# Reading a nanobody interface on a helix-turn-helix protein

The surface covered by the binder is made of short stretches of helix and the loops next to them, with acidic side chains lying beside leucines and glycines. It belongs to a DNA-binding helix-turn-helix protein from Mobiluncus mulieris, and the binder is a 113-residue nanobody.

Target sequence: MSNAIAVRRVRLADMARKPREIRELDKALSAILKAIWIKSGLLQKDLGDEIGVSQDRISTVLRGLSPIGVGEADALCQALGLDLLPVLAAAEWMVYGQPPEGFTRQEQIDVAALFEAAARYRD

Starting nanobody: QVQLQESGGGLVQAGGSLRLSCAASGNIDSIYIIGWYRQAPGKEREFVAAIWRRGSTVYADSVKGRFTISRDNAKNTVYLQMNSLKPEDTAVYYCASNARTYWGQGTQVTVSS

Folding the sequences together gives this model.
Amino acid sequence: MSNAIAVRRVRLADMARKPREIRELDKALSAILKAIWIKSGLLQKDLGDEIGVSQDRISTVLRGLSPIGVGEADALCQALGLDLLPVLAAAEWMVYGQPPEGFTRQEQIDVAALFEAAARYRD
Amino acid sequence: QVQLQESGGGLVQAGGSLRLSCAASGNIDSIYIIGWYRQAPGKEREFVAAIWRRGSTVYADSVKGRFTISRDNAKNTVYLQMNSLKPEDTAVYYCASNARTYWGQGTQVTVSS
């Protein structure tokens, strides 16, 4: 087998067979959304119906098993009663350890509450 | 900021009806969802019903078919119509908005057998 073919097969097999990398920001985002969902009392099916996706999709995202696109994240945030920007700010704070700047007083309160709520679920 | 105030609780016989109100004020345009929760003595607070800004509604199984949540946008008020009340519906009822960030003070509902 040529070296080029063997190298491609090994790399392709490694990439194709390994789980897609779940980055720290993805884990933080999922932890925040899960914490809020648990407190909401809403069923995952009801969230799915509100935003037009399956219950299985909601479960996968909240369990941190799949990244979520920006548009879907915005919809899920609103269904949970959240603005997307404070959620993203809390996720960045969880990952990088620095409180956000440039928010209004109320936004800072919202971000801090999200950060604290998610602490239980960030792993 | 958003302020919420519940009203309409009281004492009612089993099988009776009550209508609770949740009046919202402040930054109304920031509200995506309003929900009703209840807490009976010695129990944890539980979800009852919610209404999204888009108008969709959801209910806990224990109240489906008996309770109806609705909204009057002109009054910025959400209602919980509670019919066929049972003693196990006895609780303090709270409304909450936006991921339970804003809460009312609660209104007592007591259902006598």

All structures and binding effects here are computed, not measured. Numbering is sequential along each chain and follows no antibody scheme. Each variant is compared with the parent sequence, the best design up to that point.

## CDR1 and the loop around target G81

The first swap is Y32→K. The binder's tyrosine lies against target Q78, G81, L82 and D83, and hydrogen-bonds to D83. Following the swap, the target is predicted to be bound better, and K32 enters the parent sequence. Lysine still packs on Q78, G81 and L82 and forms a salt bridge with D83. The likely advantage is a charged partner for the aspartate on a stem long enough to preserve the packing.

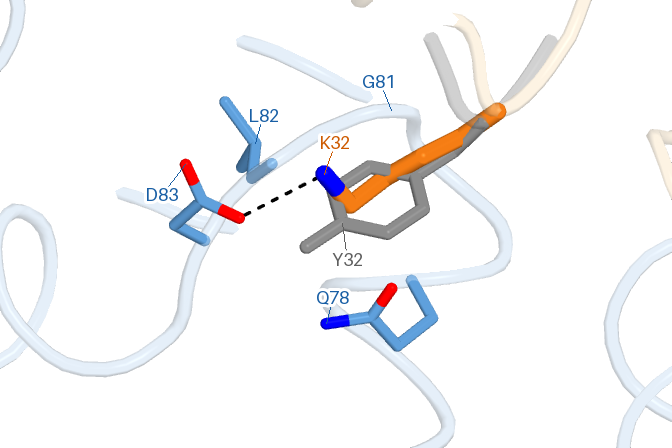
Y32→K beside target Q78, G81, L82 and D83, with the old side chain gray, the new one orange and target residues blue. These views use one predicted model apiece and draw its polar contacts as dashes; the discussion ignores those that don't recur across predictions.

Next door, I33→V shortens a side chain that only grazes target L42, A79 and G81. Predicted affinity falls relative to the parent. Valine brushes A79, L80 and G81 but no longer reaches L42, so even marginal nonpolar filling may matter.

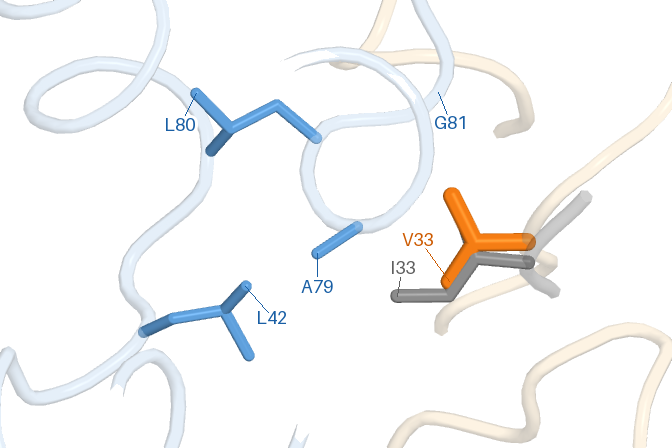
I33→V with target L42, A79, L80 and G81.

## CDR2, CDR3 and the target's polar side chains

V58→M replaces a CDR2 valine that rests on target D46. Under this swap, the modelled interface becomes much weaker. No reliable pose emerges, so the contacts cannot tell us why.

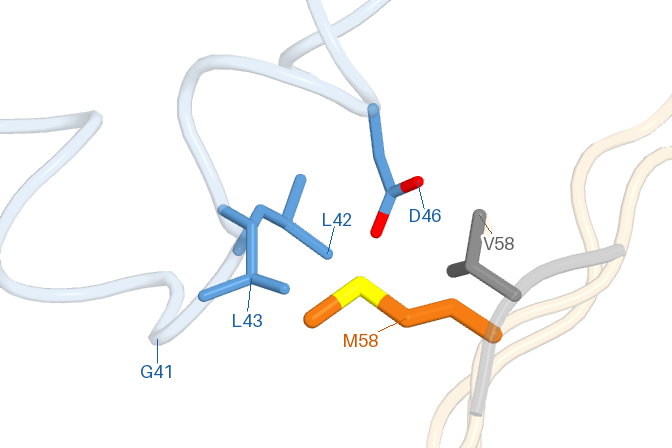
V58→M with target G41, L42, L43 and D46.

In CDR3, R100→K changes an arginine that packs on target K39 and hydrogen-bonds to its backbone. The target is expected to be bound about as well as by the parent, which stays unchanged. Lysine makes the same contacts, suggesting that either long basic side chain can supply them.

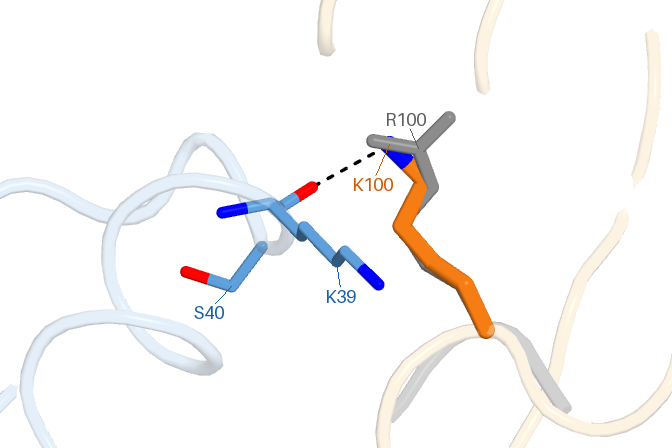
R100→K with target K39 and S40.

V58→I adds one carbon to the valine on target D46. Computed affinity drops sharply. Isoleucine still touches D46, but packing shifts elsewhere: binder Y37, F47 and W52 lose it with target S40, G41 and L42 respectively, while binder I33 gains it with L42 and R100 with S40. The extra bulk may unseat the binder.

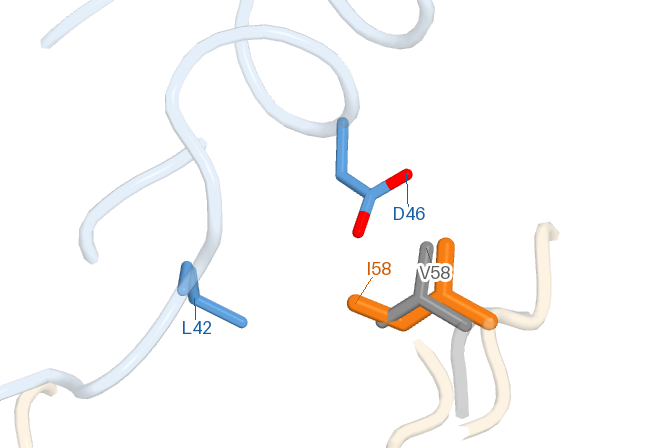
V58→I with target L42 and D46.

V58→K puts a positive charge where valine meets target D46. The predicted interface again becomes much weaker. Lysine forms salt bridges with target D46 and D49, while binder R54 stops packing on target E50. Charge pairing apparently cannot pay for a longer side chain here.

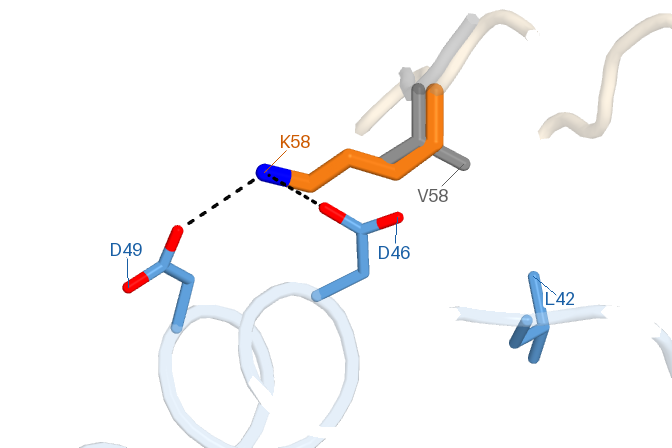
V58→K with target L42, D46 and D49.

W52→Y alters a CDR2 tryptophan that packs on target L42, E50 and A79 and hydrogen-bonds to the A79 backbone. Following this swap, predicted binding is far worse. Tyrosine keeps the hydrogen bond and the packing on E50 and A79 but loses L42, which binder V58 now touches. The larger indole ring is probably needed to span the patch.

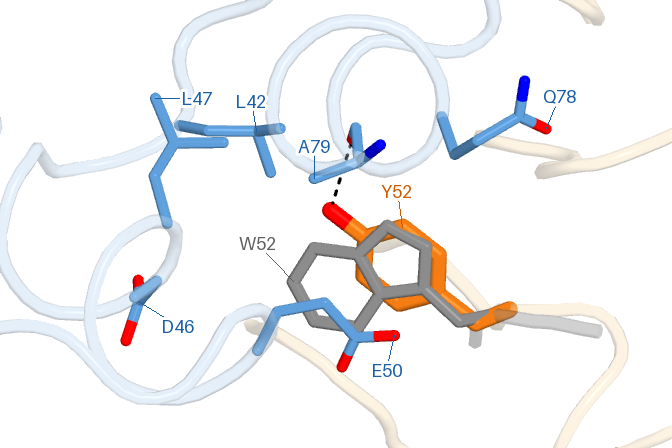
W52→Y with target L42, D46, L47, E50, Q78 and A79.

V58→R + N98→D changes both the valine on target D46 and a CDR3 asparagine that skims target L80 and G81. Modelled affinity decreases. R58 packs on D46 and forms a salt bridge with it, and D98 packs on G81. The loss fits a size limit at position 58, but cannot be assigned to either swap alone.

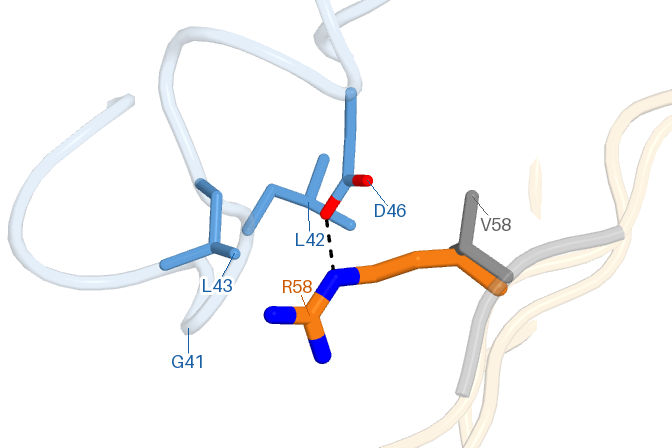
V58→R with target G41, L42, L43 and D46.

S56→E replaces a CDR2 serine that hydrogen-bonds to target E50. Under this swap, the computed interface becomes much weaker. The binder takes a different pose, in which E56 has no lasting contact with the target. Repulsion between the glutamates is a plausible cause.

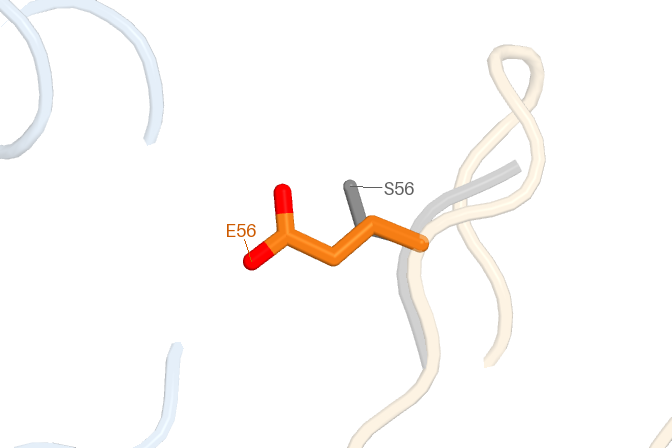
S56→E, with the old binder laid onto the new pose and no target residue near enough to draw.

Back in CDR1, K32→R changes the lysine that pairs with target D83 and packs on Q78, G81 and L82. The target is predicted to be bound far worse. Arginine keeps the salt bridge and adds a hydrogen bond to Q78, but loses L82. Charge alone seems insufficient, and the broad guanidinium group may fit poorly, though these contacts hardly explain so large a drop.

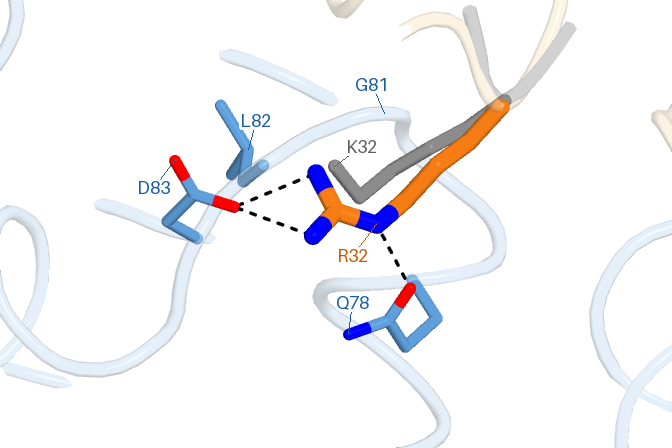
K32→R with target Q78, G81, L82 and D83.

## CDR3 near target L80, and the CDR2 edge

N98→G removes the side chain that skims target L80 and G81. Predicted affinity rises, and G98 joins K32 in the parent sequence. Glycine is just as lightly engaged, but its neighbours shift: binder A99 trades target L82 for I36, and binder R100 lets go of target K39. Added backbone freedom may allow the loop to settle differently.

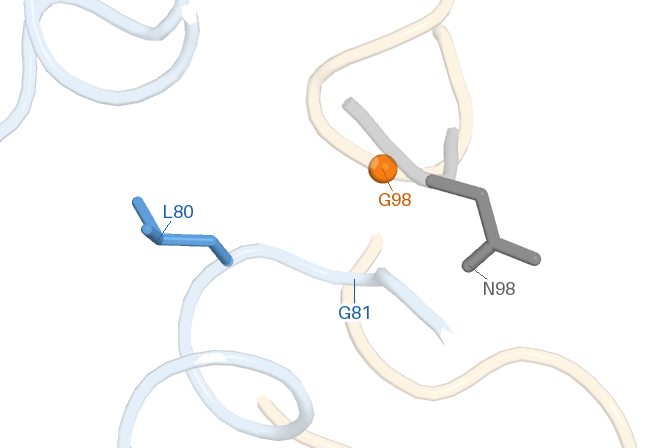
N98→G with target L80 and G81.

V58→S puts a small polar residue in place of the valine on target D46. The modelled interface becomes neither stronger nor weaker, so valine stays. Serine packs on D46 and hydrogen-bonds to it; binder W52 also reaches D46, while binder A99 loses target I36. Alongside the larger substitutions, this suggests that size matters more than polarity here.

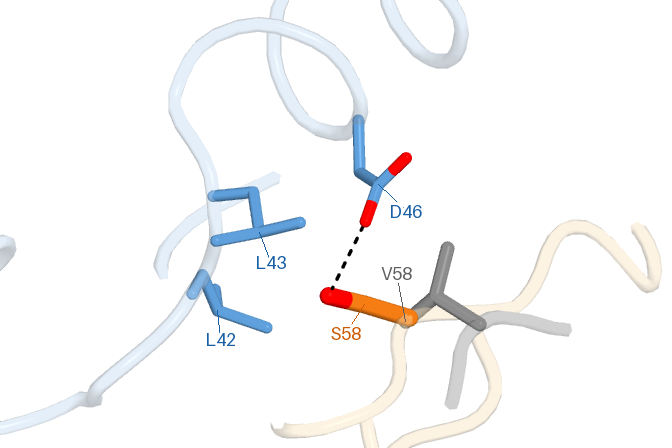
V58→S with target L42, L43 and D46.

R54→S shortens a CDR2 arginine that forms a salt bridge with target E50 and hydrogen-bonds to its backbone. The target is expected to be bound about equally well, and arginine is retained. Serine hydrogen-bonds to E50, and binder W52 gains packing on target D46. A neutral polar contact seems able to stand in for the salt bridge.

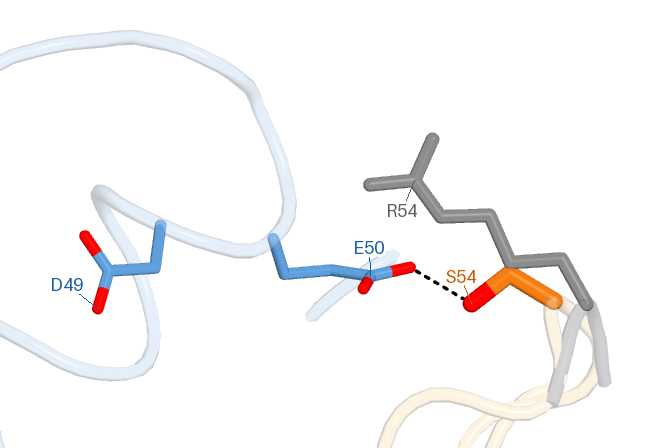
R54→S with target D49 and E50.

G98→D + A99→T changes the glycine near target L80 and G81 and the alanine on target I36. Computed affinity falls. D98 packs on G81 and T99 remains on I36, which offers no obvious explanation. Both variants containing D98 lose ground, but neither tests it alone.

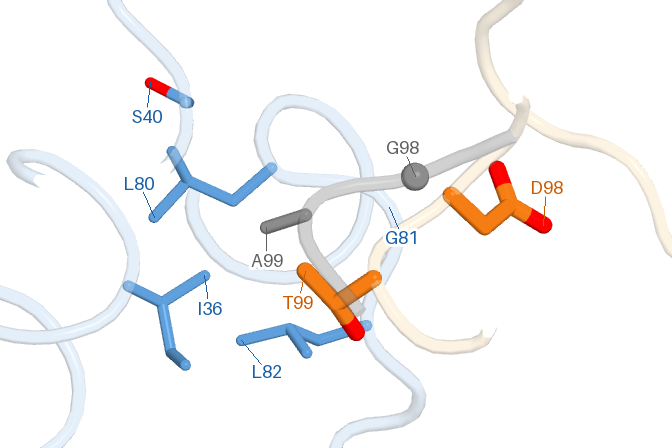
G98→D + A99→T with target I36, S40, L80, G81 and L82.

A99→W greatly enlarges the residue on target I36. Under this swap, the predicted interface is about as strong as before, and alanine stays. Tryptophan reaches target I36, L82, A113 and L114. There appears to be room here, but filling it brings no clear gain.

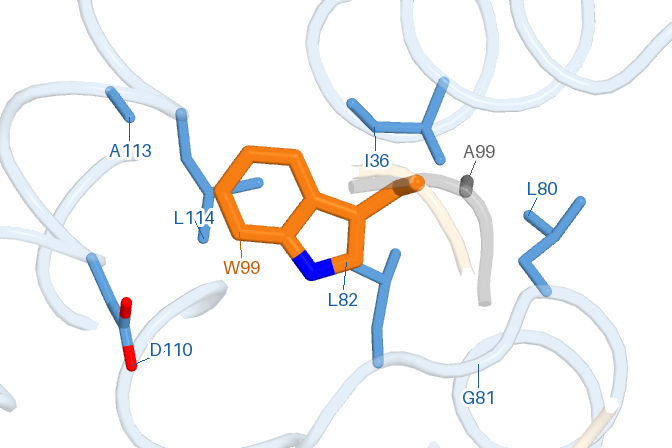
A99→W with target I36, L80, G81, L82, D110, A113 and L114.

G98→S adds a small side chain where glycine grazes target L80 and G81. Following the swap, modelled binding is about the same, and the parent keeps glycine. Serine touches these residues just as lightly, while binder A99 gains packing on target K39 and S40. Glycine's flexibility therefore seems not to be essential.

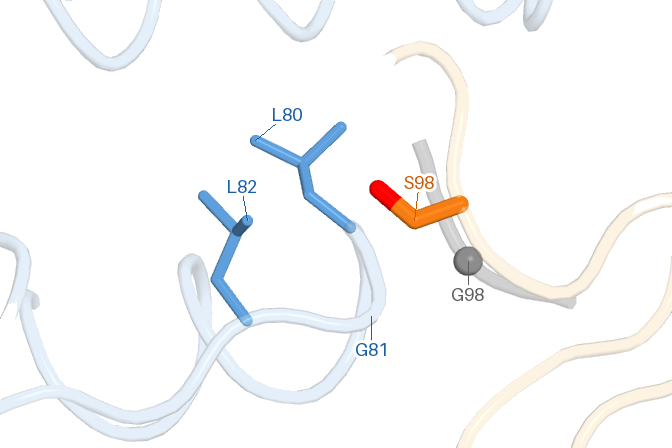
G98→S with target L80, G81 and L82.

G98→N + R100→T restores asparagine near target L80 and G81 and replaces an arginine that now only brushes target Q106 and D110. Predicted affinity increases, and both swaps are kept. N98 packs on G81, T100 grazes target K39 and S40, and binder A99 moves from target I36 back to L82. Asparagine earlier fared worse than glycine when R100 was present, so the two positions may act together; neither swap can take sole credit.

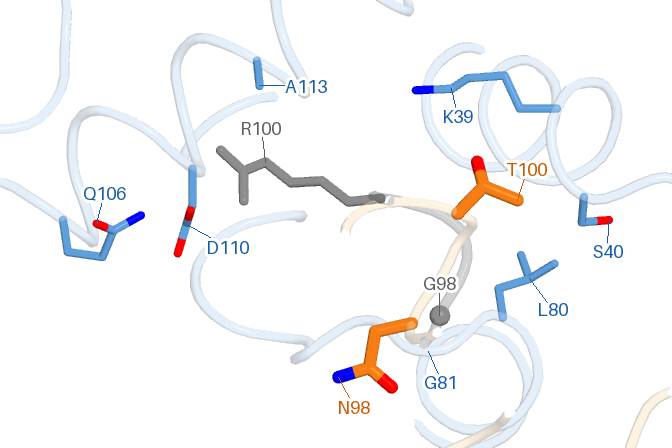
G98→N + R100→T with target K39, S40, L80, G81, Q106, D110 and A113.

## The interface as a whole

The best design carries Y32→K + R100→T relative to the start. It is predicted to bind far better than the starting nanobody, and its interface is modelled with confidence.

Final nanobody: QVQLQESGGGLVQAGGSLRLSCAASGNIDSIKIIGWYRQAPGKEREFVAAIWRRGSTVYADSVKGRFTISRDNAKNTVYLQMNSLKPEDTAVYYCASNATTYWGQGTQVTVSS

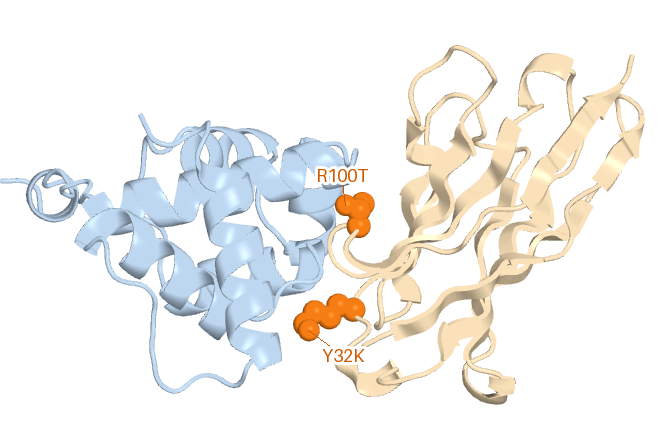
The final complex, with the target pale blue, the binder pale orange and side chains that differ from the start as orange spheres.

The predictions favor lysine at binder position 32, pairing with target D83 while packing on Q78, G81 and L82, and isoleucine beside it at 33. In CDR2 they favor tryptophan at 52 across target L42, E50 and A79, serine at 56 and a hydrogen-bonding residue at 54 facing E50, and a small residue at 58 against D46. The binder's framework residues Y37 and F47 cover target S40 to L42, although neither is varied.

CDR3 is more tolerant, with N98, A99 and T100 the best combination tried; there, A99 packs on target L82 and makes a backbone hydrogen bond with L80. The predictions argue against anything larger than valine at 58, glutamate at 56, tyrosine at 52, arginine at 32 and, less certainly, aspartate at 98. On this acidic surface, they favor a positive charge only where the side chain carrying it also fits.